Reading an interface: a DUF503 domain and its small helical binder

The target is a bacterial DUF503 domain-containing protein; DUF marks a domain of unknown function. The binder is a minibinder of 81 residues.

Target sequence: MKSRTKIGLLRVYFHIDEAQSLKQKRQVMRSIKDRLSNQFNVAVAEIGSNDLWQAGELAVVTVANEHQFVDSMLQKINNFFEEELPIRVIEGRIEIF
Starting design: MSASKSFALATLKATYKFIKKNKNASDDILSIIYDVISIPPGDDEAVKKVLKNLKKDAKKKDLTDDEVLKIIKKAIKELEQ

Computed backbone of the complex, before any changes:
């Protein structure tokens, strides 16, 4: 019998319009990662845009047994990026494997 | 730490935690991990080694949950060196 394990991936590309240095960007990125880890049972990694202080790219990874649970969790997190964080979302992409 | 290494670690650690708690690794989980970790571009040598080993291990049949966990933990340790 094959397992139903799913890996969900949310990739978010966003701007940090108020950042004026790489130091300010690093503070914002750390805060975002901490908030995600505290509010959701997910793993978070920076995946790009490291040389730009007004842009960030994060991957959020979750693992569960059901496609719908993974999809619902990532939709909730995508809304969190759009509504609760001090950033401007350019693109969010959900993939489930 | 490179972006590709950070992403690989996040994926491996999340998957390890889930399987350890639930004791129900899917038959194709190593292939799924390989596909996910391959998404970011990069030249990180440790990530390349992990991907090579995962591709080989994904061909194995009838792995137990404990054998899958051992493979994942070995990959995590390789990336944390």
């Amino acid at each position: 019998m094959k397992s139903r394990t799913k890996i969900g991936l949310l990739r978010v590309y966003f701007h940090i319009d108020e950042a004026q240095s790489l130091k300010q960007k690093r503070q914002v990125m750390r805060s975002i990662k901490d908030r995600l880890s505290n509010q959701f049972n997910v793993a978070v990694a920076e995946i790009g845009s490291n040389d730009l202080w007004q842009a960030g790219e994060l991957a959020v990874v979750t693992v569960a047994n059901e496609h719908q649970f993974v999809d619902s969790m990532l939709q909730k997190i995508n809304n969190f990026f759009e509504e609760e964080l001090p950033i401007r979302v350019i693109e969010g992409r959900i993939e489930i494997f | 730490m490179s972006a590709s290494k950070s992403f690989a670690l996040a994926t491996l650690k999340a998957t390890y935690k889930f399987i350890k708690k639930n004791k129900n690794a899917s038959d194709d989980i190593l292939s799924i991990i390989y596909d996910v970790i391959s998404i970011p571009p990069g030249d990180d040598e440790a990530v390349k080694k992990v991907l090579k080993n995962l591709k080989k291990d994904a061909k194995k049949k009838d792995l137990t949950d404990d054998e899958v966990l051992k493979i994942i933990k070995k990959a995590i340790k390789e990336l944390e060196q």

The starting design lays two helices and the loop between them against a surface built from target strands and neighbouring loops. From helix 1, A3 rests on target I47, F7 reaches L9, A45, I47 and A59, K17 hydrogen-bonds to N41, and F18 covers T5, V63, A64 and N65. In the binder's loop, S26 sits against target S3. From helix 2, I29 meets T5 and I7, I32 and V36 both contact I7 and F97, and I39 leans on F97. Much of this contact is greasy, with polar groups around it.

Every structure and every verdict below is computed, not measured in an assay. Each design is compared with the reference, meaning the best design so far, which at first is the starting design.

1. Problem: D27E lengthens an acidic side chain in the binder's loop, and V36A trims a side chain on helix 2. With respect to the target, is the D27E+V36A design predicted to be an improvement on the reference? Solution: No, a large step backward is predicted, and the reference stays. D27 only grazes target M1 and K2, and E27 holds no steady contact. A36 still touches I7 and F97, as V36 does. Elsewhere T11 gains I7 while F7 loses I47. Perhaps alanine fills the greasy spot less fully, but the pair cannot be split here.

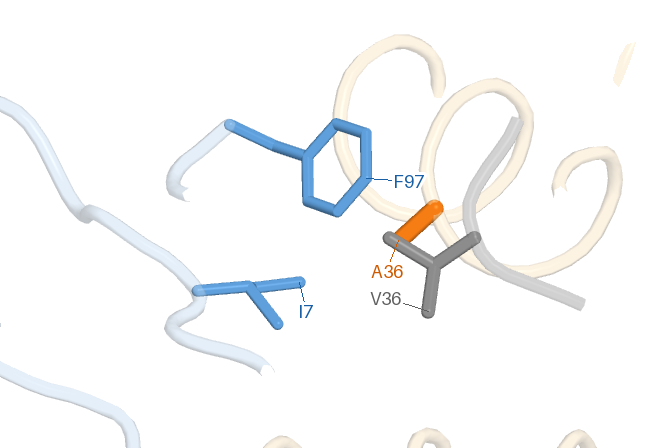
V36A beside target I7 and F97, with the old side chain in gray, the new one in orange and the target's residues in blue. Only one of the repeated predictions is pictured each time, with dashes for its possible hydrogen bonds; some don't hold up in repeat predictions, and the text doesn't count them.

2. Problem: A14G removes the small side chain at a helix 1 position, and N24E puts a negative charge in the loop. Is the A14G+N24E design a weaker or stronger partner for the target? Solution: Weaker, it appears, and by a wide predicted margin; the reference is unchanged. A14 lightly touches target A43, V61 and V63, while G14 keeps only a light touch on V63. N24 grazes S3, T5 and N65, and E24 loses N65. These are small losses for so large a drop, so the contacts do not fully explain it, nor do they show which change matters more.

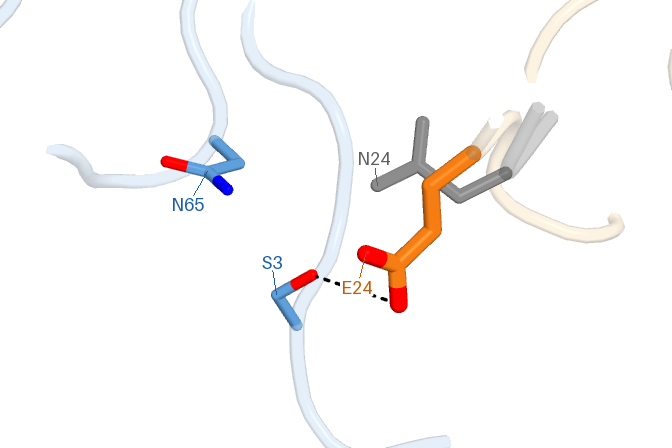
N24E beside target S3 and N65.

3. Problem: D27E returns, now with I39V, which shortens a greasy side chain on helix 2. Is D27E+I39V tolerated without loss of affinity? Solution: Yes, and predicted affinity even improves, so this design becomes the reference. I39 contacts only target F97, whereas V39 contacts L9, R11 and F97. F7 also gains V61 and D35 gains F97, though K17 loses its hydrogen bond to N41. E27 again has no steady contact. A likely reason is that the slimmer valine settles better among these residues, but this pair alone does not prove it.

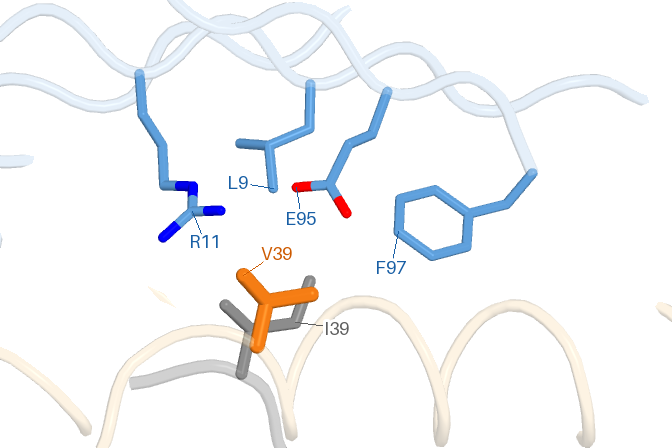
I39V beside target L9, R11, E95 and F97.

4. Problem: V36T swaps a greasy side chain on helix 2 for one of similar size that carries a hydroxyl. Is the V36T design a gain or a loss for binding? Solution: Seemingly a loss, by prediction, and the reference stays. T36 touches the same target residues as V36, I7 and F97. The backbone of S26 gains a hydrogen bond to T5, while F7 loses A45. With the main contacts unchanged, the plausible cause is polarity: a hydroxyl suits a spot between isoleucine and phenylalanine less well than valine does.

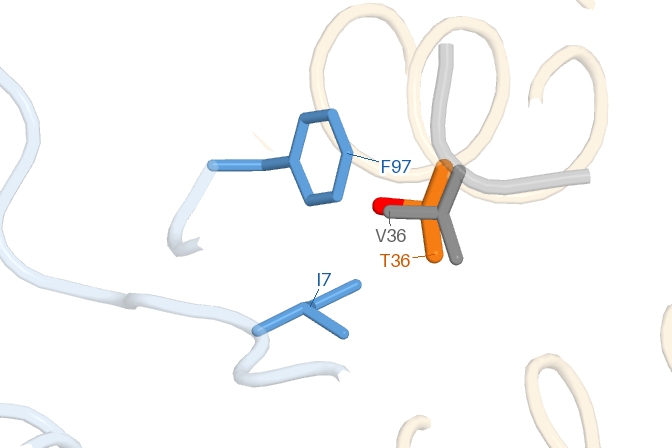
V36T beside target I7 and F97.

5. Problem: D35Y replaces a small acidic side chain on helix 2 with a large aromatic one. Does D35Y leave the binding affinity of the binder intact? Solution: No, predicted affinity drops, and by a lot; the reference is kept. Y35 looks good locally: it keeps F97 and adds hydrogen bonds to target R11 and E95. But the whole binder shifts. F7 leaves L9 and I47 for A43 and V44, A10 moves onto A43, and F18 loses T5. The bulk of tyrosine probably costs more in the surrounding fit than its new bonds return.

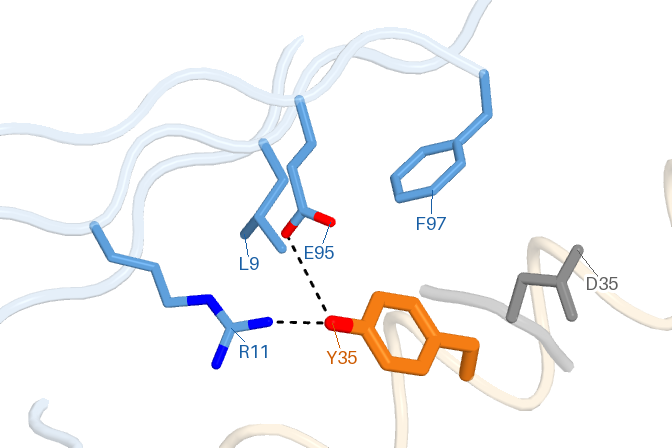
D35Y beside target L9, R11, E95 and F97.

6. Problem: F18Y adds a hydroxyl to an aromatic ring on helix 1, and I33V shortens a side chain on helix 2. Claim: the F18Y+I33V design is a better binder than the reference. Agree or disagree? Solution: Disagree; it is predicted to be about equal, and the reference stays. Y18 keeps F18's contacts with target T5, V63 and A64, and its side chain hydrogen-bonds to the backbone of N65, which F18 simply packs against. V33, like I33, only skims I7. S26 gains contact with R4 and a backbone hydrogen bond to T5. Keeping the aromatic ring may be why so little changes.

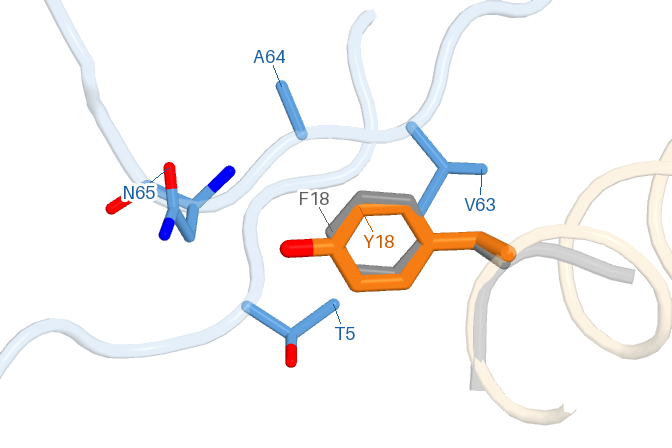
F18Y beside target T5, V63, A64 and N65.

7. Problem: E27D shortens the acidic side chain in the loop, restoring the starting residue there. With respect to the target, is the E27D design predicted to be an improvement on the reference? Solution: No, roughly equal is the prediction, and the reference stays. Neither E27 nor D27 holds a steady contact with the target, and the charge is the same, which fits the flat result. It also sheds light on the earlier D27E+I39V pair: if position 27 hardly matters, the predicted gain there probably came mostly from I39V.

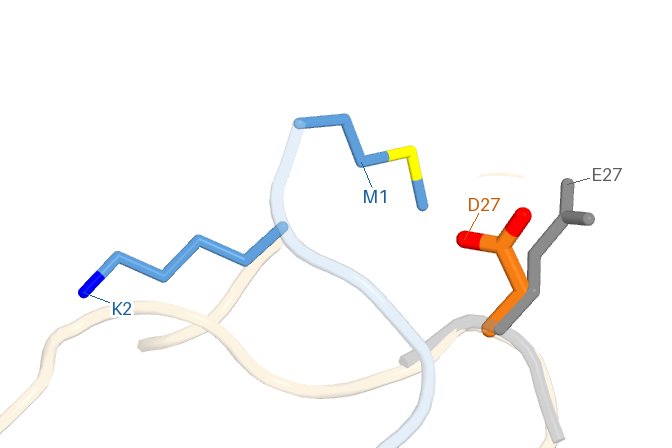
E27D beside target M1 and K2.

8. Problem: D35L trades the acidic side chain on helix 2 for a larger greasy one. Is the D35L design a weaker or stronger partner for the target? Solution: Weaker, it appears, with a large predicted drop; the reference stands. D35 rests against target F97, yet L35 only grazes it. Neighbours suffer too: F7 loses I47, and V39 loses L9 and R11. Greasiness alone does not help here. Like tyrosine, leucine is bulkier than aspartate and uncharged, and the position seems to suit neither.

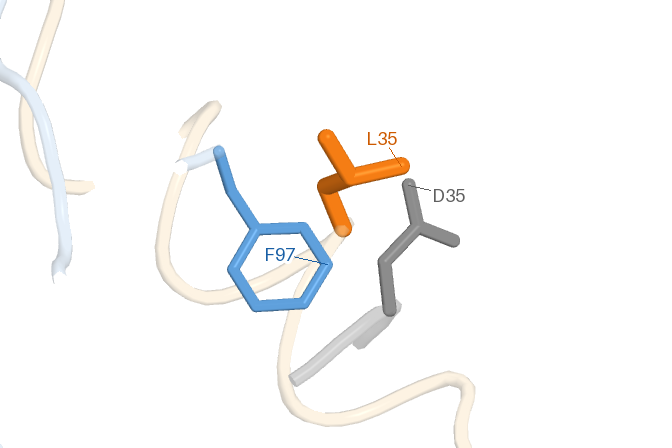
D35L beside target F97.

9. Problem: F18Y comes back, this time with D28N, which removes a negative charge from the loop. Is F18Y+D28N tolerated without loss of affinity? Solution: Yes, tolerated, with predicted affinity unchanged, and the reference stays. Y18 again keeps target T5, V63 and A64 and hydrogen-bonds to the backbone of N65. D28 has no steady contact, N28 merely skims R4, and S26 picks up contact with R4. The ring is again preserved, and the loop change happens where little touches the target, so a small effect is unsurprising.

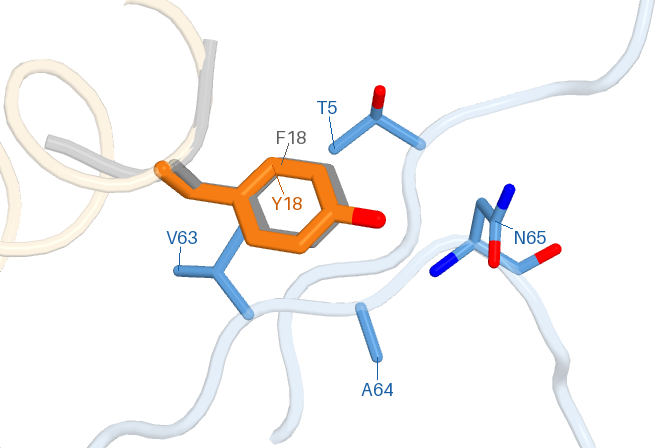
F18Y beside target T5, V63, A64 and N65.

10. Problem: A3Y places a large aromatic side chain near the start of helix 1, and F18L replaces an aromatic ring with a smaller greasy side chain. Is the A3Y+F18L design a gain or a loss for binding? Solution: Seemingly a loss, and a large one by prediction; the reference is kept. Y3 gives up A3's contact with target I47 and instead packs against and hydrogen-bonds to E46. L18 keeps V63 and A64 but loses T5 and N65. I29 gains I7, while D35 loses F97 and V39 loses L9 and R11. Leucine probably covers less surface than the ring, but the two changes share the blame.

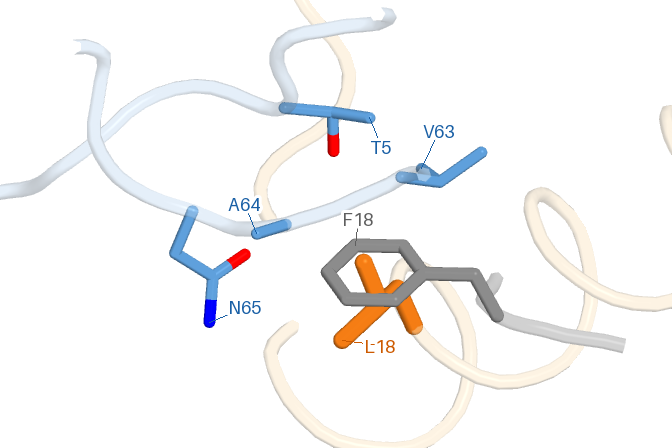
F18L beside target T5, V63, A64 and N65.

11. Problem: A14Q puts a long polar side chain where helix 1 has a small one. Does A14Q leave the binding affinity of the binder intact? Solution: No, predicted affinity actually increases, and this design becomes the reference. A14 only skims target A43, V61 and V63. Q14 packs against V42, A43, V61 and V63, and its side chain hydrogen-bonds to N41 and to the backbone of N41 and A43. K17 also gains a hydrogen bond to N41, the backbone of S26 one to T5, and I29 contact with I7. The likely reason is that glutamine is long enough to pack and polar enough to bond.

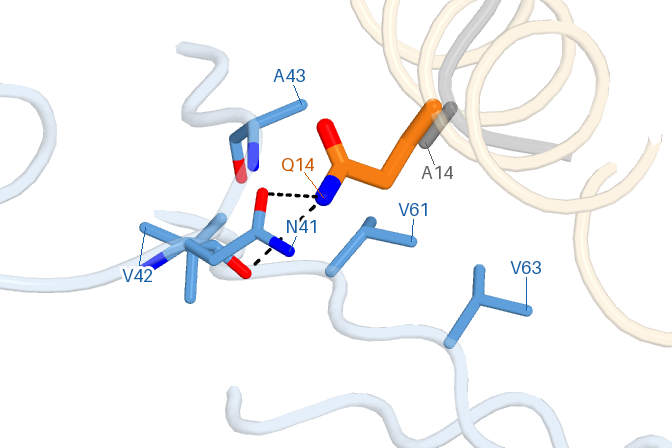
A14Q beside target N41, V42, A43, V61 and V63.

12. Problem: T15V makes a helix 1 side chain greasier, and V36A trims one on helix 2. Claim: the T15V+V36A design is a better binder than the reference. Agree or disagree? Solution: Disagree; it is predicted to bind worse, and the reference stays. V15 packs against target I7, which T15 only grazes, but I29 loses that same residue. A36 still touches I7 and F97, as V36 does. The smaller alanine may again fill the site less well, though the pair does not isolate it.

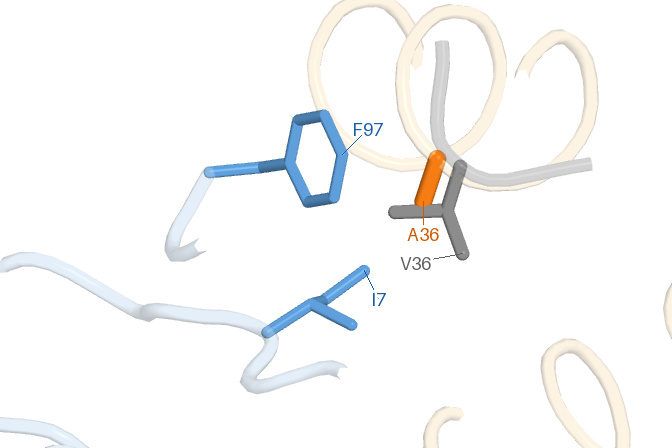
V36A beside target I7 and F97.

13. Problem: A25E puts a long acidic side chain in the loop in place of a small one. With respect to the target, is the A25E design predicted to be an improvement on the reference? Solution: No, it is predicted to be roughly equal, so the reference stays. A25 grazes target T5, while E25 hydrogen-bonds to it through both backbone and side chain. In exchange, S26 loses its backbone hydrogen bond to T5 and its side chain's bond to the T5 backbone, and K17 loses N41. The new polar contacts seem to replace old ones, not add to them.

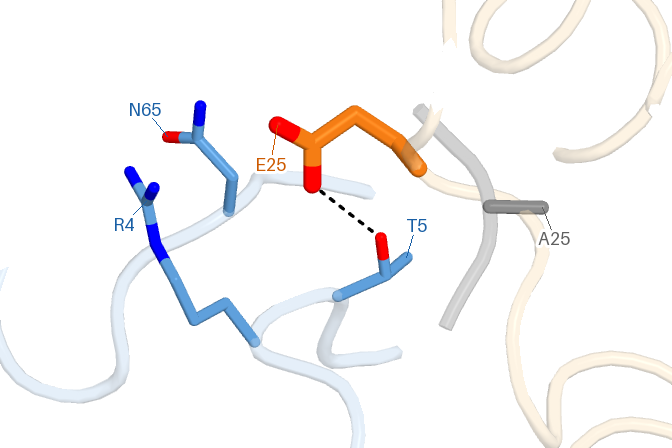
A25E beside target R4, T5 and N65.

14. Problem: A3D brings a negative charge to the start of helix 1, and V39I lengthens a greasy side chain on helix 2. Is the A3D+V39I design a weaker or stronger partner for the target? Solution: Weaker, it appears from the prediction, and the reference holds. D3 forms a salt bridge with target K33, packs against A45 and hydrogen-bonds to the backbone of E46, but its charge sits near E46's like charge. I39 keeps L9, gains I47 and loses R11 and F97. The binder also shifts: F7 trades L9 and I47 for A43 and V44, A10 gains A43, and Q14 loses its bond to N41. Charge repulsion and the longer side chain may both contribute.

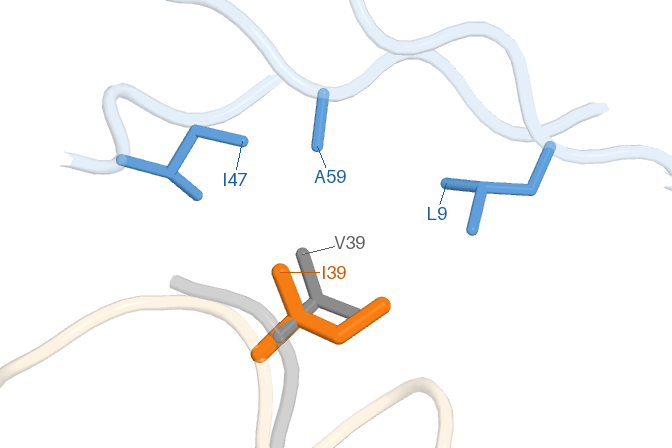
V39I beside target L9, I47 and A59, with the old binder laid onto the new pose.

15. Problem: N24Q lengthens a polar side chain in the loop without changing its chemistry. Is N24Q tolerated without loss of affinity? Solution: Yes, tolerated, with predicted affinity unchanged; the reference stays. N24 hydrogen-bonds to target S3, and its backbone bonds to T5. Q24 only skims S3, T5 and N65. Losing those bonds might be expected to hurt, and the contacts do not explain why it does not.

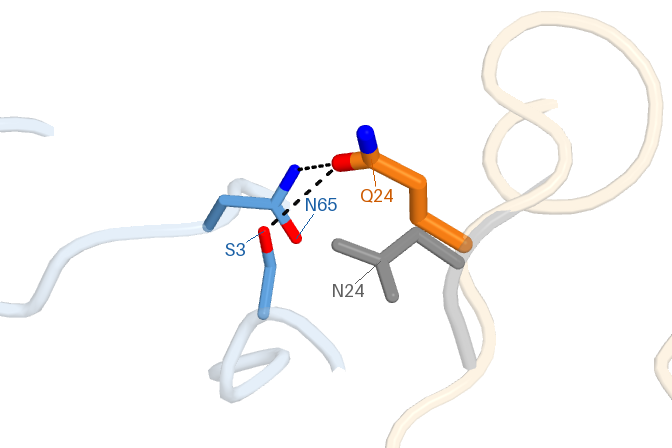
N24Q beside target S3 and N65.

16. Problem: I33V, tried earlier alongside F18Y, now stands alone, shortening a greasy side chain on helix 2. Is the I33V design a gain or a loss for binding? Solution: Seemingly neither; a wash by prediction, and the reference stays. Both I33 and V33 merely skim target I7, and V39 loses R11. The two side chains are alike in character, and the position lies at the margin of the contact, which probably explains the small effect.

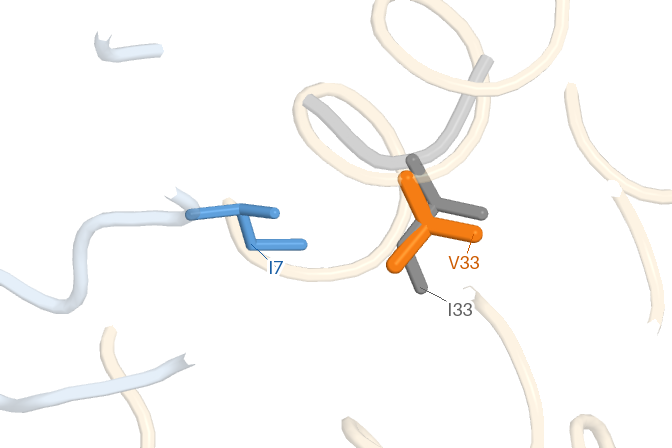
I33V beside target I7.

The best design overall is therefore the starting design carrying D27E, I39V and A14Q, and it is predicted to bind better than the start.

Final design: MSASKSFALATLKQTYKFIKKNKNASEDILSIIYDVISVPPGDDEAVKKVLKNLKKDAKKKDLTDDEVLKIIKKAIKELEQ

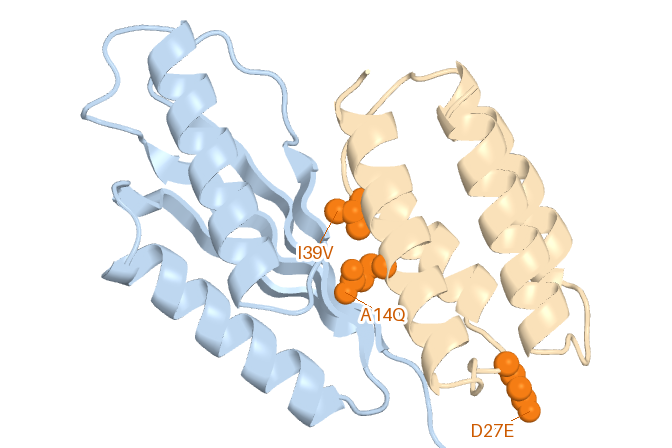
The whole final complex, with the target in pale blue, the binder in pale orange and the side chains that differ from the start as orange spheres.

What does this target want from a binder? The predictions favor a greasy core flanked by well-placed polar groups. On helix 2, I29, I32 and V36 meet target I7, and I32 and V36 also reach F97. Position 36 favors valine: threonine alone is predicted to weaken binding, and alanine appears only in pairs that fall. Position 39 also seems to favor valine, beside L9, R11 and F97, over the longer isoleucine, though both comparisons involve a second change. Position 35 favors the small, acidic aspartate; tyrosine and leucine each bring a large predicted loss.

On helix 1, position 14 favors glutamine, which both packs and hydrogen-bonds around N41 to A43. Position 18 favors an aromatic ring over T5, V63, A64 and N65: phenylalanine and tyrosine seem interchangeable, while leucine was tried only in a losing pair. Position 3 looks best kept as a small alanine near I47, since tyrosine and aspartate both appear in losing pairs. F7, never changed, anchors on L9, A45, I47, A59 and V61.

The loop is more forgiving. Changes at 24, 25, 27 and 28 can be nearly neutral, as can valine at 33, but N24E belongs to a pair that falls sharply. Above all, the predictions advise against bulk that shifts the binder, and against counting a new hydrogen bond as a gain before checking what its neighbours lose.